The binder covers a surface of its target that is built mostly from beta strands, with neighboring loops at the rim. Exposed backbone runs alongside hydrophobic side chains here, with positive charges close by. The target is a DUF4252 domain-containing protein from Myxococcia, and the binder is a 91-residue miniprotein. Every structure and every effect on binding described here comes from computation rather than a laboratory test.

Target sequence: MNSFRRPAIAFLLCLLASSPSLGAQRQRAGIQIRVIYAVKQASPSIDPALDDIREELKELPFDKFRLLDRIRTEVAKGAEVELQLPGDKAIAVKFLGVDNQDGKKMLRLQLTVKPALRISLRLADGSRTLIGGPGHLEGKLILDVNASLKAGSE

Starting binder: MSLSDKKPLDVYENPNVAFELVIEDGRAFLVVAPSDNESGLEMAYPLPGARTEEEAVAEFRRVVRKFKAAGGRLENNRQVLWIDEVERLLE

Here is the predicted structure of the unmutated complex.
């Protein structure tokens, strides 16, 4: 009698402690970062993998653009991931949540570059922006940051 | 939420870039953003050597003077804000 009642009480407490987030699904952001090397050279060229942003890249004062890396990750609200960049550089990406701007869902991101530079972004769902990175080799890095809101459980 | 909730202590803006001095929890930051900033892009650089508001304002004004002396533009155009160009102003 007592042992059966004890397991039932413990089971109920475990259910309460392990209750799913039924009313508060944790938002997740899908983040893609393209790491681009930009340099001035006599012979202009844009990596075909970057054709979707060719018009934006043409406005920059560089001639050659090469895709060095494509990082894909998912970050839950309040969570952070560390990403490696060329040249022994790293950034941390944090998903702060979603707010509403003029009827659009805006994903709030924070990037941290060591030691303590904070970069804040507000991106519409499925949109992107370019961030000018540090110098690299004979040119500069560019970060093409894309973000979209993911369904809860995928 | 904290930085956007505070009025800046000092501001400098031209057609390309805005610089703001912001205090968050007793710590000074130089906040840099494109003047046309629909993406909400902001870069917040700590000013750890500025232990008072007076020191923070002096450092901010030094950075603005250095920026103006260099021509009042970051090296690459206003479509992209560059991490390392602002760091050079802080040196």
């Amino acid at each position: 009698m007592n042992s059966f009642r004890r397991p039932a009480i413990a089971f109920l407490l475990c259910l309460l402690a392990s209750s799913p987030s039924l009313g508060a699904q944790r938002q997740r952001a899908g983040i893609q970062i393209r790491v681009i090397y930009a340099v001035k050279q006599a012979s202009p060229s844009i990596d075909p993998a970057l054709d979707d942003i060719r018009e934006e890249l043409k406005e920059l004062p560089f001639d050659k653009f090469r895709l060095l890396d494509r990082i894909r990750t998912e970050v839950a609200k309040g969570a952070e991931v560390e990403l490696q960049l060329p040249g022994d550089k790293a950034i941390a990406v944090k998903f702060l949540g979603v707010d509403n701007q003029d009827g659009k869902k805006m994903l709030r991101l924070q990037l941290t570059v060591k030691p303590a530079l904070r970069i804040s972004l507000r991106l519409a769902d499925g949109s992107r922006t370019l961030i000018g990175g540090p110098g690299h080799l004979e040119g500069k890095l560019i970060l093409d940051v894309n973000a979209s809101l993911k369904a809860g459980s995928e | 939420m904290s930085l956007s909730d505070k009025k800046p202590l000092d501001v400098y803006e031209n057609p390309n870039v805005a610089f703001e001095l912001v205090i968050e929890d007793g710590r000074a930051f130089l906040v840099v953003a494109p003047s046309d900033n629909e993406s909400g892009l902001e870069m917040a650089y700590p000013l750890p050597g500025a232990r008072t508001e007076e020191e923070a304002v002096a450092e901010f004004r030094r950075v603005v003077r250095k920026f103006k002396a260099a021509g009042g533009r970051l090296e690459n155009n206003r479509q992209v804000l560059w991490i390392d160009e602002v760091e050079r102003l802080l040196e």

At the outset, the binder's strand from Leu41 to Pro46 lies along the target's Ala116 to Leu121, pairing backbone to backbone. The binder's Glu24 forms a salt bridge with the target's Arg118. A second binder segment, Val80 to Asp84, sits against the target's Phe62, Gly132, Lys140 and their neighbors. Each mutant is compared with the working design, the best one so far.

## Positions 24, 39, 44 and 76

As long as it carries threonine in place of both Glu24 and Ser39, leucine in place of Ala44 and tyrosine in place of Asn76, the binder is predicted to fall far short of the working design.

Thr24 loses the salt bridge to the target's Arg118, and Thr39 loses the backbone hydrogen bond to its Arg122. Leu44 keeps its backbone pairing, while Tyr76 gains packing against the target's Pro61 and Phe62. The binder also shifts, pulling Pro46 off the target's Ala116. The lost polar links are plausible culprits, but no single mutation can be blamed, and none is kept.

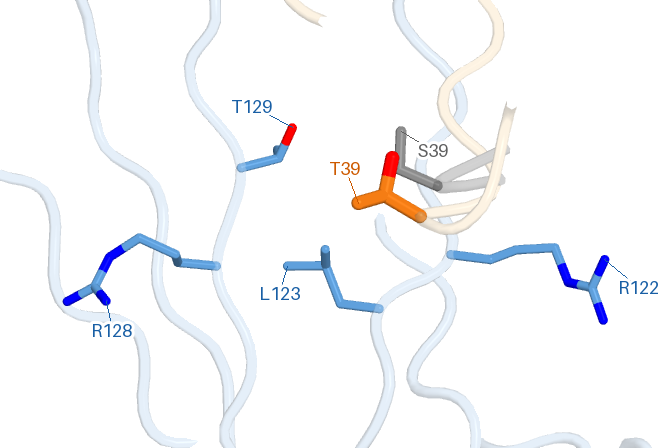
Threonine in place of Ser39 near the target's Arg122, Leu123, Arg128 and Thr129, with the old side chain gray, the new one orange and target residues blue. Here and below, any dashes link polar atoms that lie close in one sampled model; a bond that most other predictions lack is treated as absent in the text.

## Position 45

For this binder, tryptophan in place of Tyr45 helps predicted binding.

Both rings rest on the target's Leu117, and the larger one may cover that hydrophobic side chain better. Elsewhere, the binder's Asp84 gains packing against the target's Lys140 but loses a hydrogen bond to the target's Gly135 backbone, and the binder's Ile83 leaves the target's Ile119. These trades do not clearly explain the gain. Trp45 joins the working design.

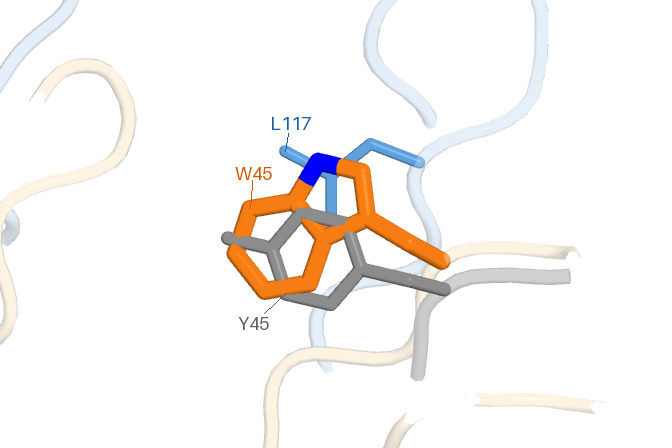
Tryptophan in place of Tyr45, beside the target's Leu117.

## Position 77

The binder with proline in place of Asn77 is expected to bind less avidly than the working design.

Asn77 sits in a loop and leans on the target's Leu60, whereas proline finds no lasting contact. The binder shifts, and the target's Lys140 loses both its packing with the binder's Asp84 and its salt bridge with the binder's Glu85. Proline's rigid backbone may bend the loop enough to disturb the segment that follows. Asn77 stays.

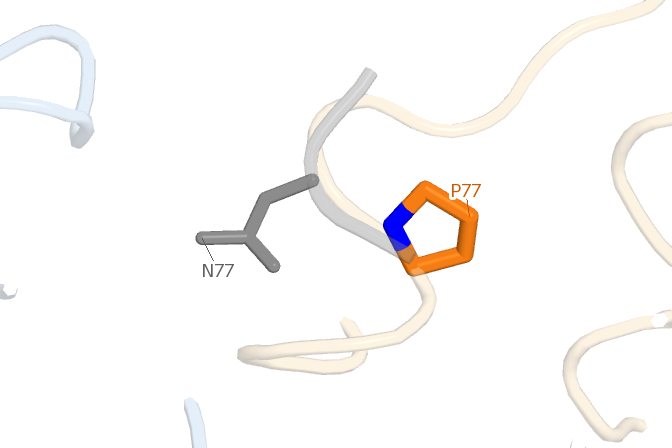
Proline in place of Asn77, with the old binder overlaid on the new pose and no target residue near enough to show.

## Position 39

Versus the working design, a mutant with asparagine in place of Ser39 binds about equally well in the prediction.

Asparagine preserves this loop's backbone hydrogen bond to the target's Arg122. It also packs against the target's Leu123 and Thr129 and hydrogen-bonds to the latter. The extra contacts bring no clear benefit, perhaps because a polar group trades water for its new partner. Ser39 stays.

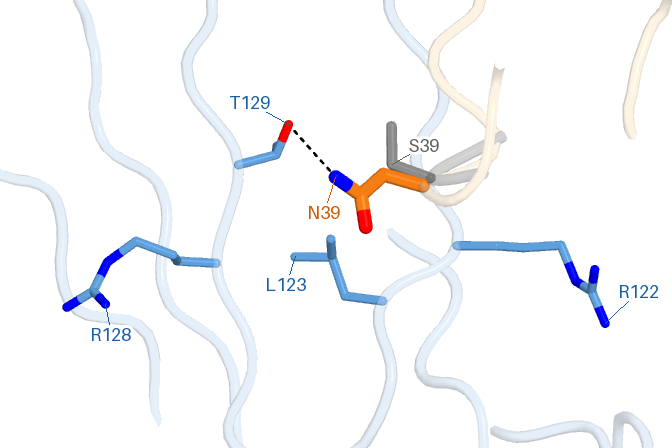
Asparagine in place of Ser39, with the target's Arg122, Leu123, Arg128 and Thr129.

## Position 3

The computed verdict is that methionine in place of Leu3 leaves binding essentially unchanged.

Near the binder's N-terminus, leucine only grazes the target's Arg118, and methionine just brushes Arg118 and Ser120. Exchanging hydrophobic side chains at such a loose contact probably changes little, and the mutation is dropped.

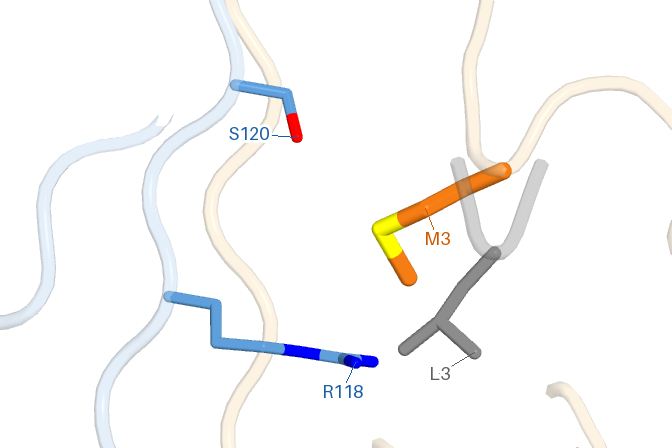
Methionine in place of Leu3, near the target's Arg118 and Ser120.

## Position 48

With lysine in place of Pro48, the binder appears in the model to match the working design.

This loop position lies just past the pairing strand, and neither residue holds on to the target. The added charge and flexibility seem to be tolerated here. Pro48 remains.

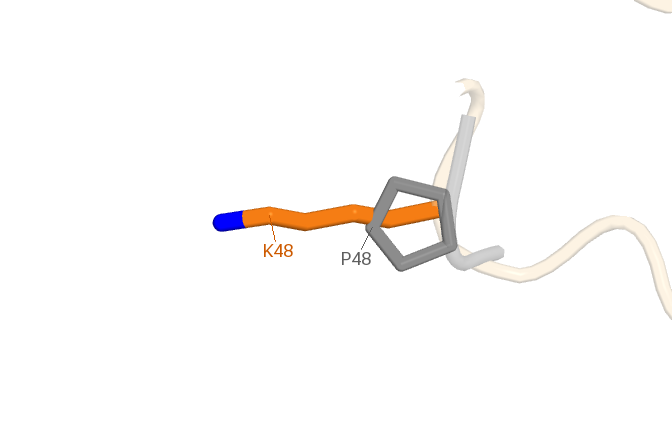
Lysine in place of Pro48, with no target residue close enough to draw.

## Position 76

As long as alanine in place of Asn76 is the only mutation, the binder is predicted to track the working design closely.

Neither side chain keeps up a contact with the target from this loop position, so removing the amide appears to cost nothing. The working design keeps Asn76.

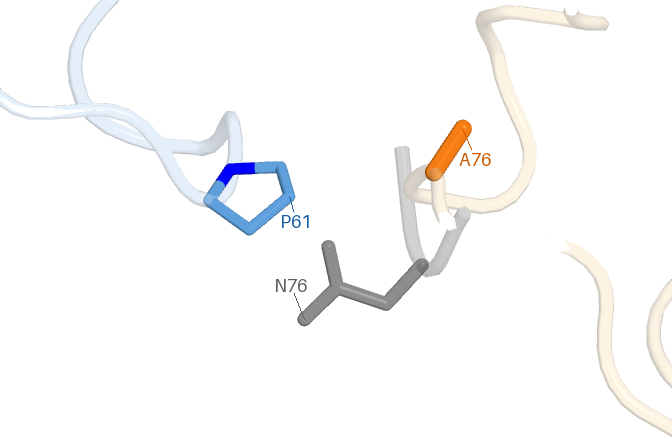
Alanine in place of Asn76 near the target's Pro61, with the old binder overlaid on the new pose.

## Positions 40, 41, 45 and 75

For this binder, combining phenylalanine in place of Gly40, isoleucine in place of Leu41, leucine in place of Trp45 and valine in place of Glu75 helps modelled binding.

Gly40 hardly reaches the target, but Phe40 packs against its Gln101, Met106 and Arg122. It also makes a backbone hydrogen bond to Arg122, as the binder's Ser39 loses its own. Ile41 retains contact with the target's Leu121 and adds Ile119. Leu45 still rests on the target's Leu117, so that contact needs no ring. Position 75 stays clear of the target.

Nearby, the binder's Met43 now reaches the target's Leu117, and its Ile83 reaches the target's Ile119 and Ile131. Fuller hydrophobic packing is a likely explanation, though the credit cannot be divided. All four mutations enter the working design.

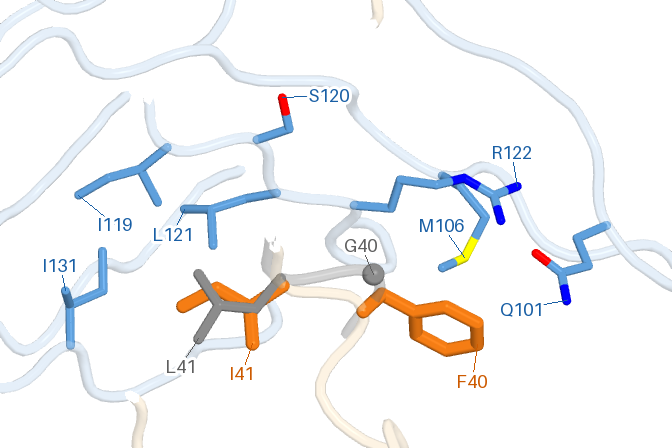
Phenylalanine in place of Gly40 and isoleucine in place of Leu41, among target residues including Gln101, Met106, Ile119, Leu121 and Arg122.

## Positions 5, 40, 77 and 84

The binder with glutamate in place of Asp5, leucine in place of Phe40, isoleucine in place of Asn77 and tryptophan in place of Asp84 is expected to bind far less avidly than the working design.

Position 5 is away from the interface. Leu40 holds the target's Arg122 but misses Gln101 and Met106, and Ile77 lets go of its Leu60. Trp84 gives up the salt bridge with the target's Lys140, packing instead against that lysine, Phe62, Gly132 and Gly133, and hydrogen-bonding to the Gly133 backbone.

The binder shifts: its Trp82 leaves the target's Phe62, and its Leu81 loses a backbone bond to the target's Gly132. The new tryptophan may be displacing the existing one, but its effect is not isolated. The set is discarded.

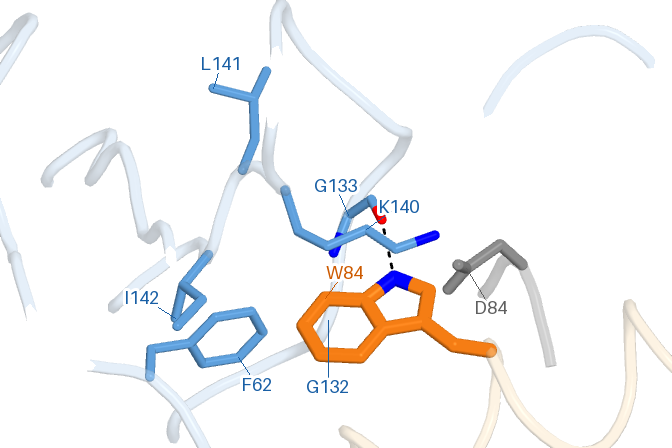
Tryptophan in place of Asp84, with the target's Phe62, Gly132, Gly133, Lys140, Leu141 and Ile142.

## Position 51

Versus the working design, the mutant with lysine in place of Arg51 is computed to bind about equally well.

The swap preserves a positive charge in a loop where neither residue engages the target, which fits the lack of effect. Arg51 stays.

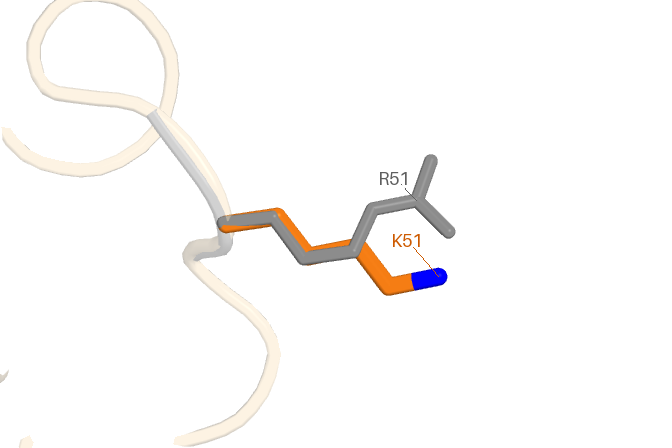
Lysine in place of Arg51, with the old binder overlaid on the new pose and no target residue within drawing range.

## Position 39, next to Phe40

The model's guess is that asparagine in place of Ser39 leaves binding much as it is.

Now that the binder's Phe40 makes the backbone bond to the target's Arg122, serine and asparagine alike only skim Arg122 and Thr129. Asparagine's earlier contacts do not return, a reminder that a mutation's contacts depend on its neighbors. Serine is retained.

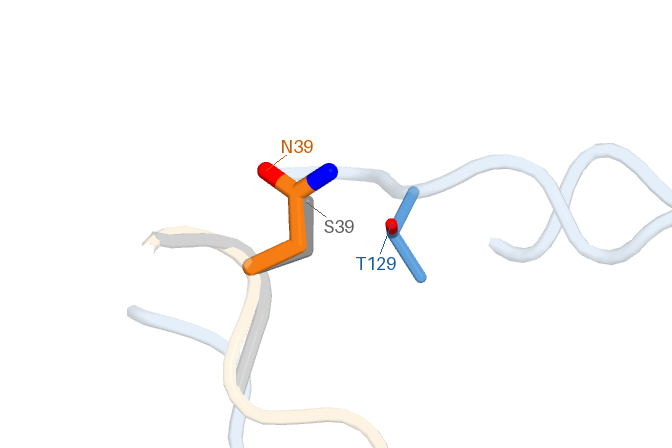
Asparagine in place of Ser39, near the target's Thr129.

## Position 44

With lysine in place of Ala44, the binder appears to underperform the working design in the prediction.

The strand's backbone hydrogen bond to the target's Arg118 survives, but that arginine loses its salt bridge with the binder's Glu24. The binder's Met43 also comes off the target's Leu117. A long, positive side chain may crowd or repel the arginine, and crowding would also fit the earlier mutant containing Leu44. Ala44 stays.

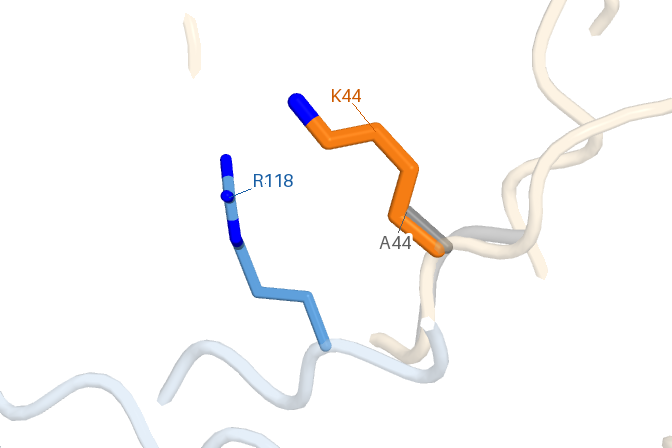
Lysine in place of Ala44, beside the target's Arg118.

## Position 77 again

As long as serine in place of Asn77 is the sole change, the binder is expected to keep pace with the working design.

Serine trades packing on the target's Leu60 for a hydrogen bond to the backbone of its Glu59. Proline and isoleucine made no lasting contact from here, which suggests that a small polar residue suits this loop, with either partner. Asn77 is kept.

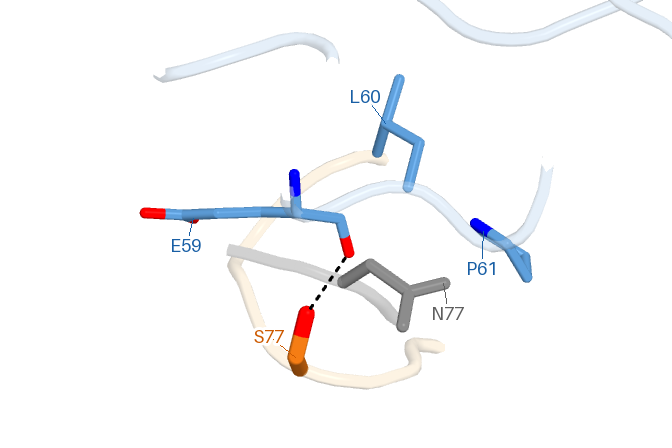
Serine in place of Asn77, with the target's Glu59, Leu60 and Pro61.

## Position 42

For this binder, isoleucine in place of Glu42 severely hinders predicted binding.

Both residues pair through their backbone with the target's Ser120, and the only contact lost is between the binder's Met43 and the target's Leu117. That hardly explains so large a drop. Glutamate's charge may complement the target's nearby Arg118 and Arg122, although no salt bridge to either appears. Glu42 stays.

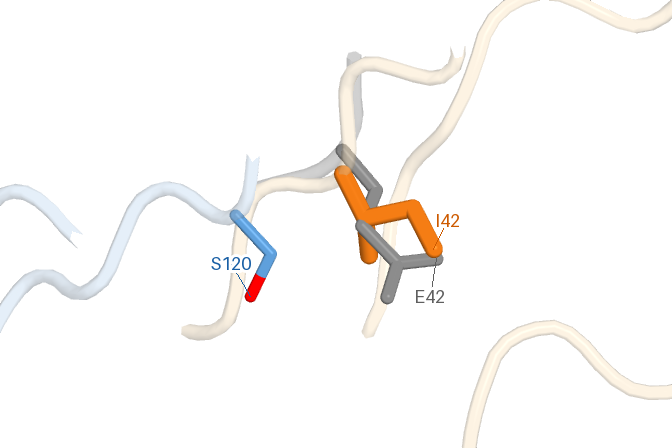
Isoleucine in place of Glu42, opposite the target's Ser120.

## Positions 2, 24, 40 and 81

The binder with aspartate in place of Ser2, tryptophan in place of Glu24, leucine in place of Phe40 and isoleucine in place of Leu81 is predicted to bind much less avidly than the working design.

Position 2 has no lasting target contact, and Ile81 preserves the backbone bond to the target's Gly132. Trp24 forfeits the salt bridge to the target's Arg118, and Leu40 again misses its Gln101 and Met106. The binder's Asp84 regains a hydrogen bond to the target's Gly135, evidently too little to compensate. Both losses echo earlier mutants, though neither is tested alone. The set is dropped.

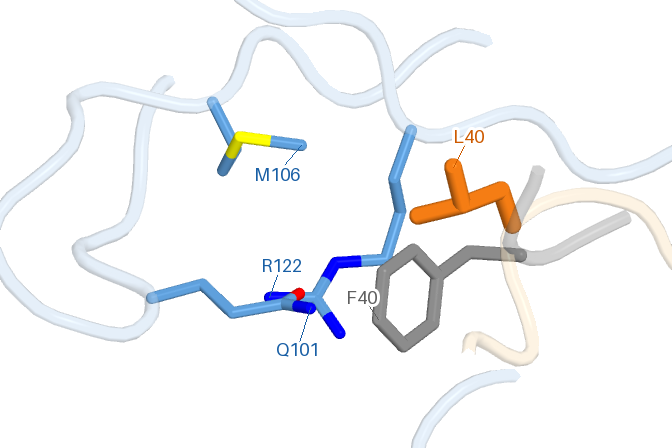
Leucine in place of Phe40 with the target's Gln101, Met106 and Arg122, the old binder overlaid on the new pose.

## What the target asks of a binder

The best design overall differs from the start by Phe40, Ile41, Leu45 and Val75. It is predicted to bind better than the starting binder, and its interface is modelled with confidence.

Final binder: MSLSDKKPLDVYENPNVAFELVIEDGRAFLVVAPSDNESFIEMALPLPGARTEEEAVAEFRRVVRKFKAAGGRLVNNRQVLWIDEVERLLE

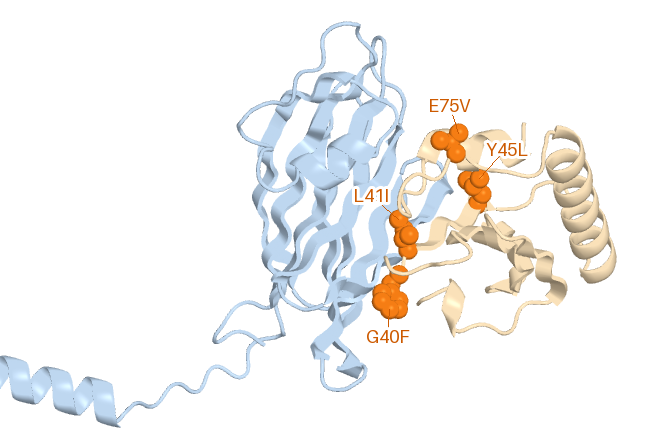
The final complex, with the target pale blue, the binder pale orange and side chains that differ from the start as orange spheres.

The predictions favor a binder that pairs its backbone with the target's Arg118, Ser120 and Arg122 and lays hydrophobic side chains, at binder positions 41, 43 and 45, over the target's Leu117, Ile119 and Leu121. Phenylalanine at binder position 40 extends that cover to the target's Gln101 and Met106, which leucine does not reach. In the second segment, the binder's Leu81 and Ile83 bond to the backbone of the target's Gly132, while Trp82 and Ile83 supply bulky hydrophobic packing.

The predictions also favor acidic residues around this core: the binder's Glu24 facing the target's Arg118, its Asp84 and Glu85 facing the target's Lys140, and glutamate at binder position 42. The binder does well with alanine at position 44 and a small polar residue at 77, while its positions 3, 39, 48, 51 and 76 tolerate the single swaps tried. The clearest things to avoid are isoleucine at 42, lysine at 44 and proline at 77. Giving up Glu24, Phe40 or Asp84 also looks risky, although that evidence comes only from combined mutations.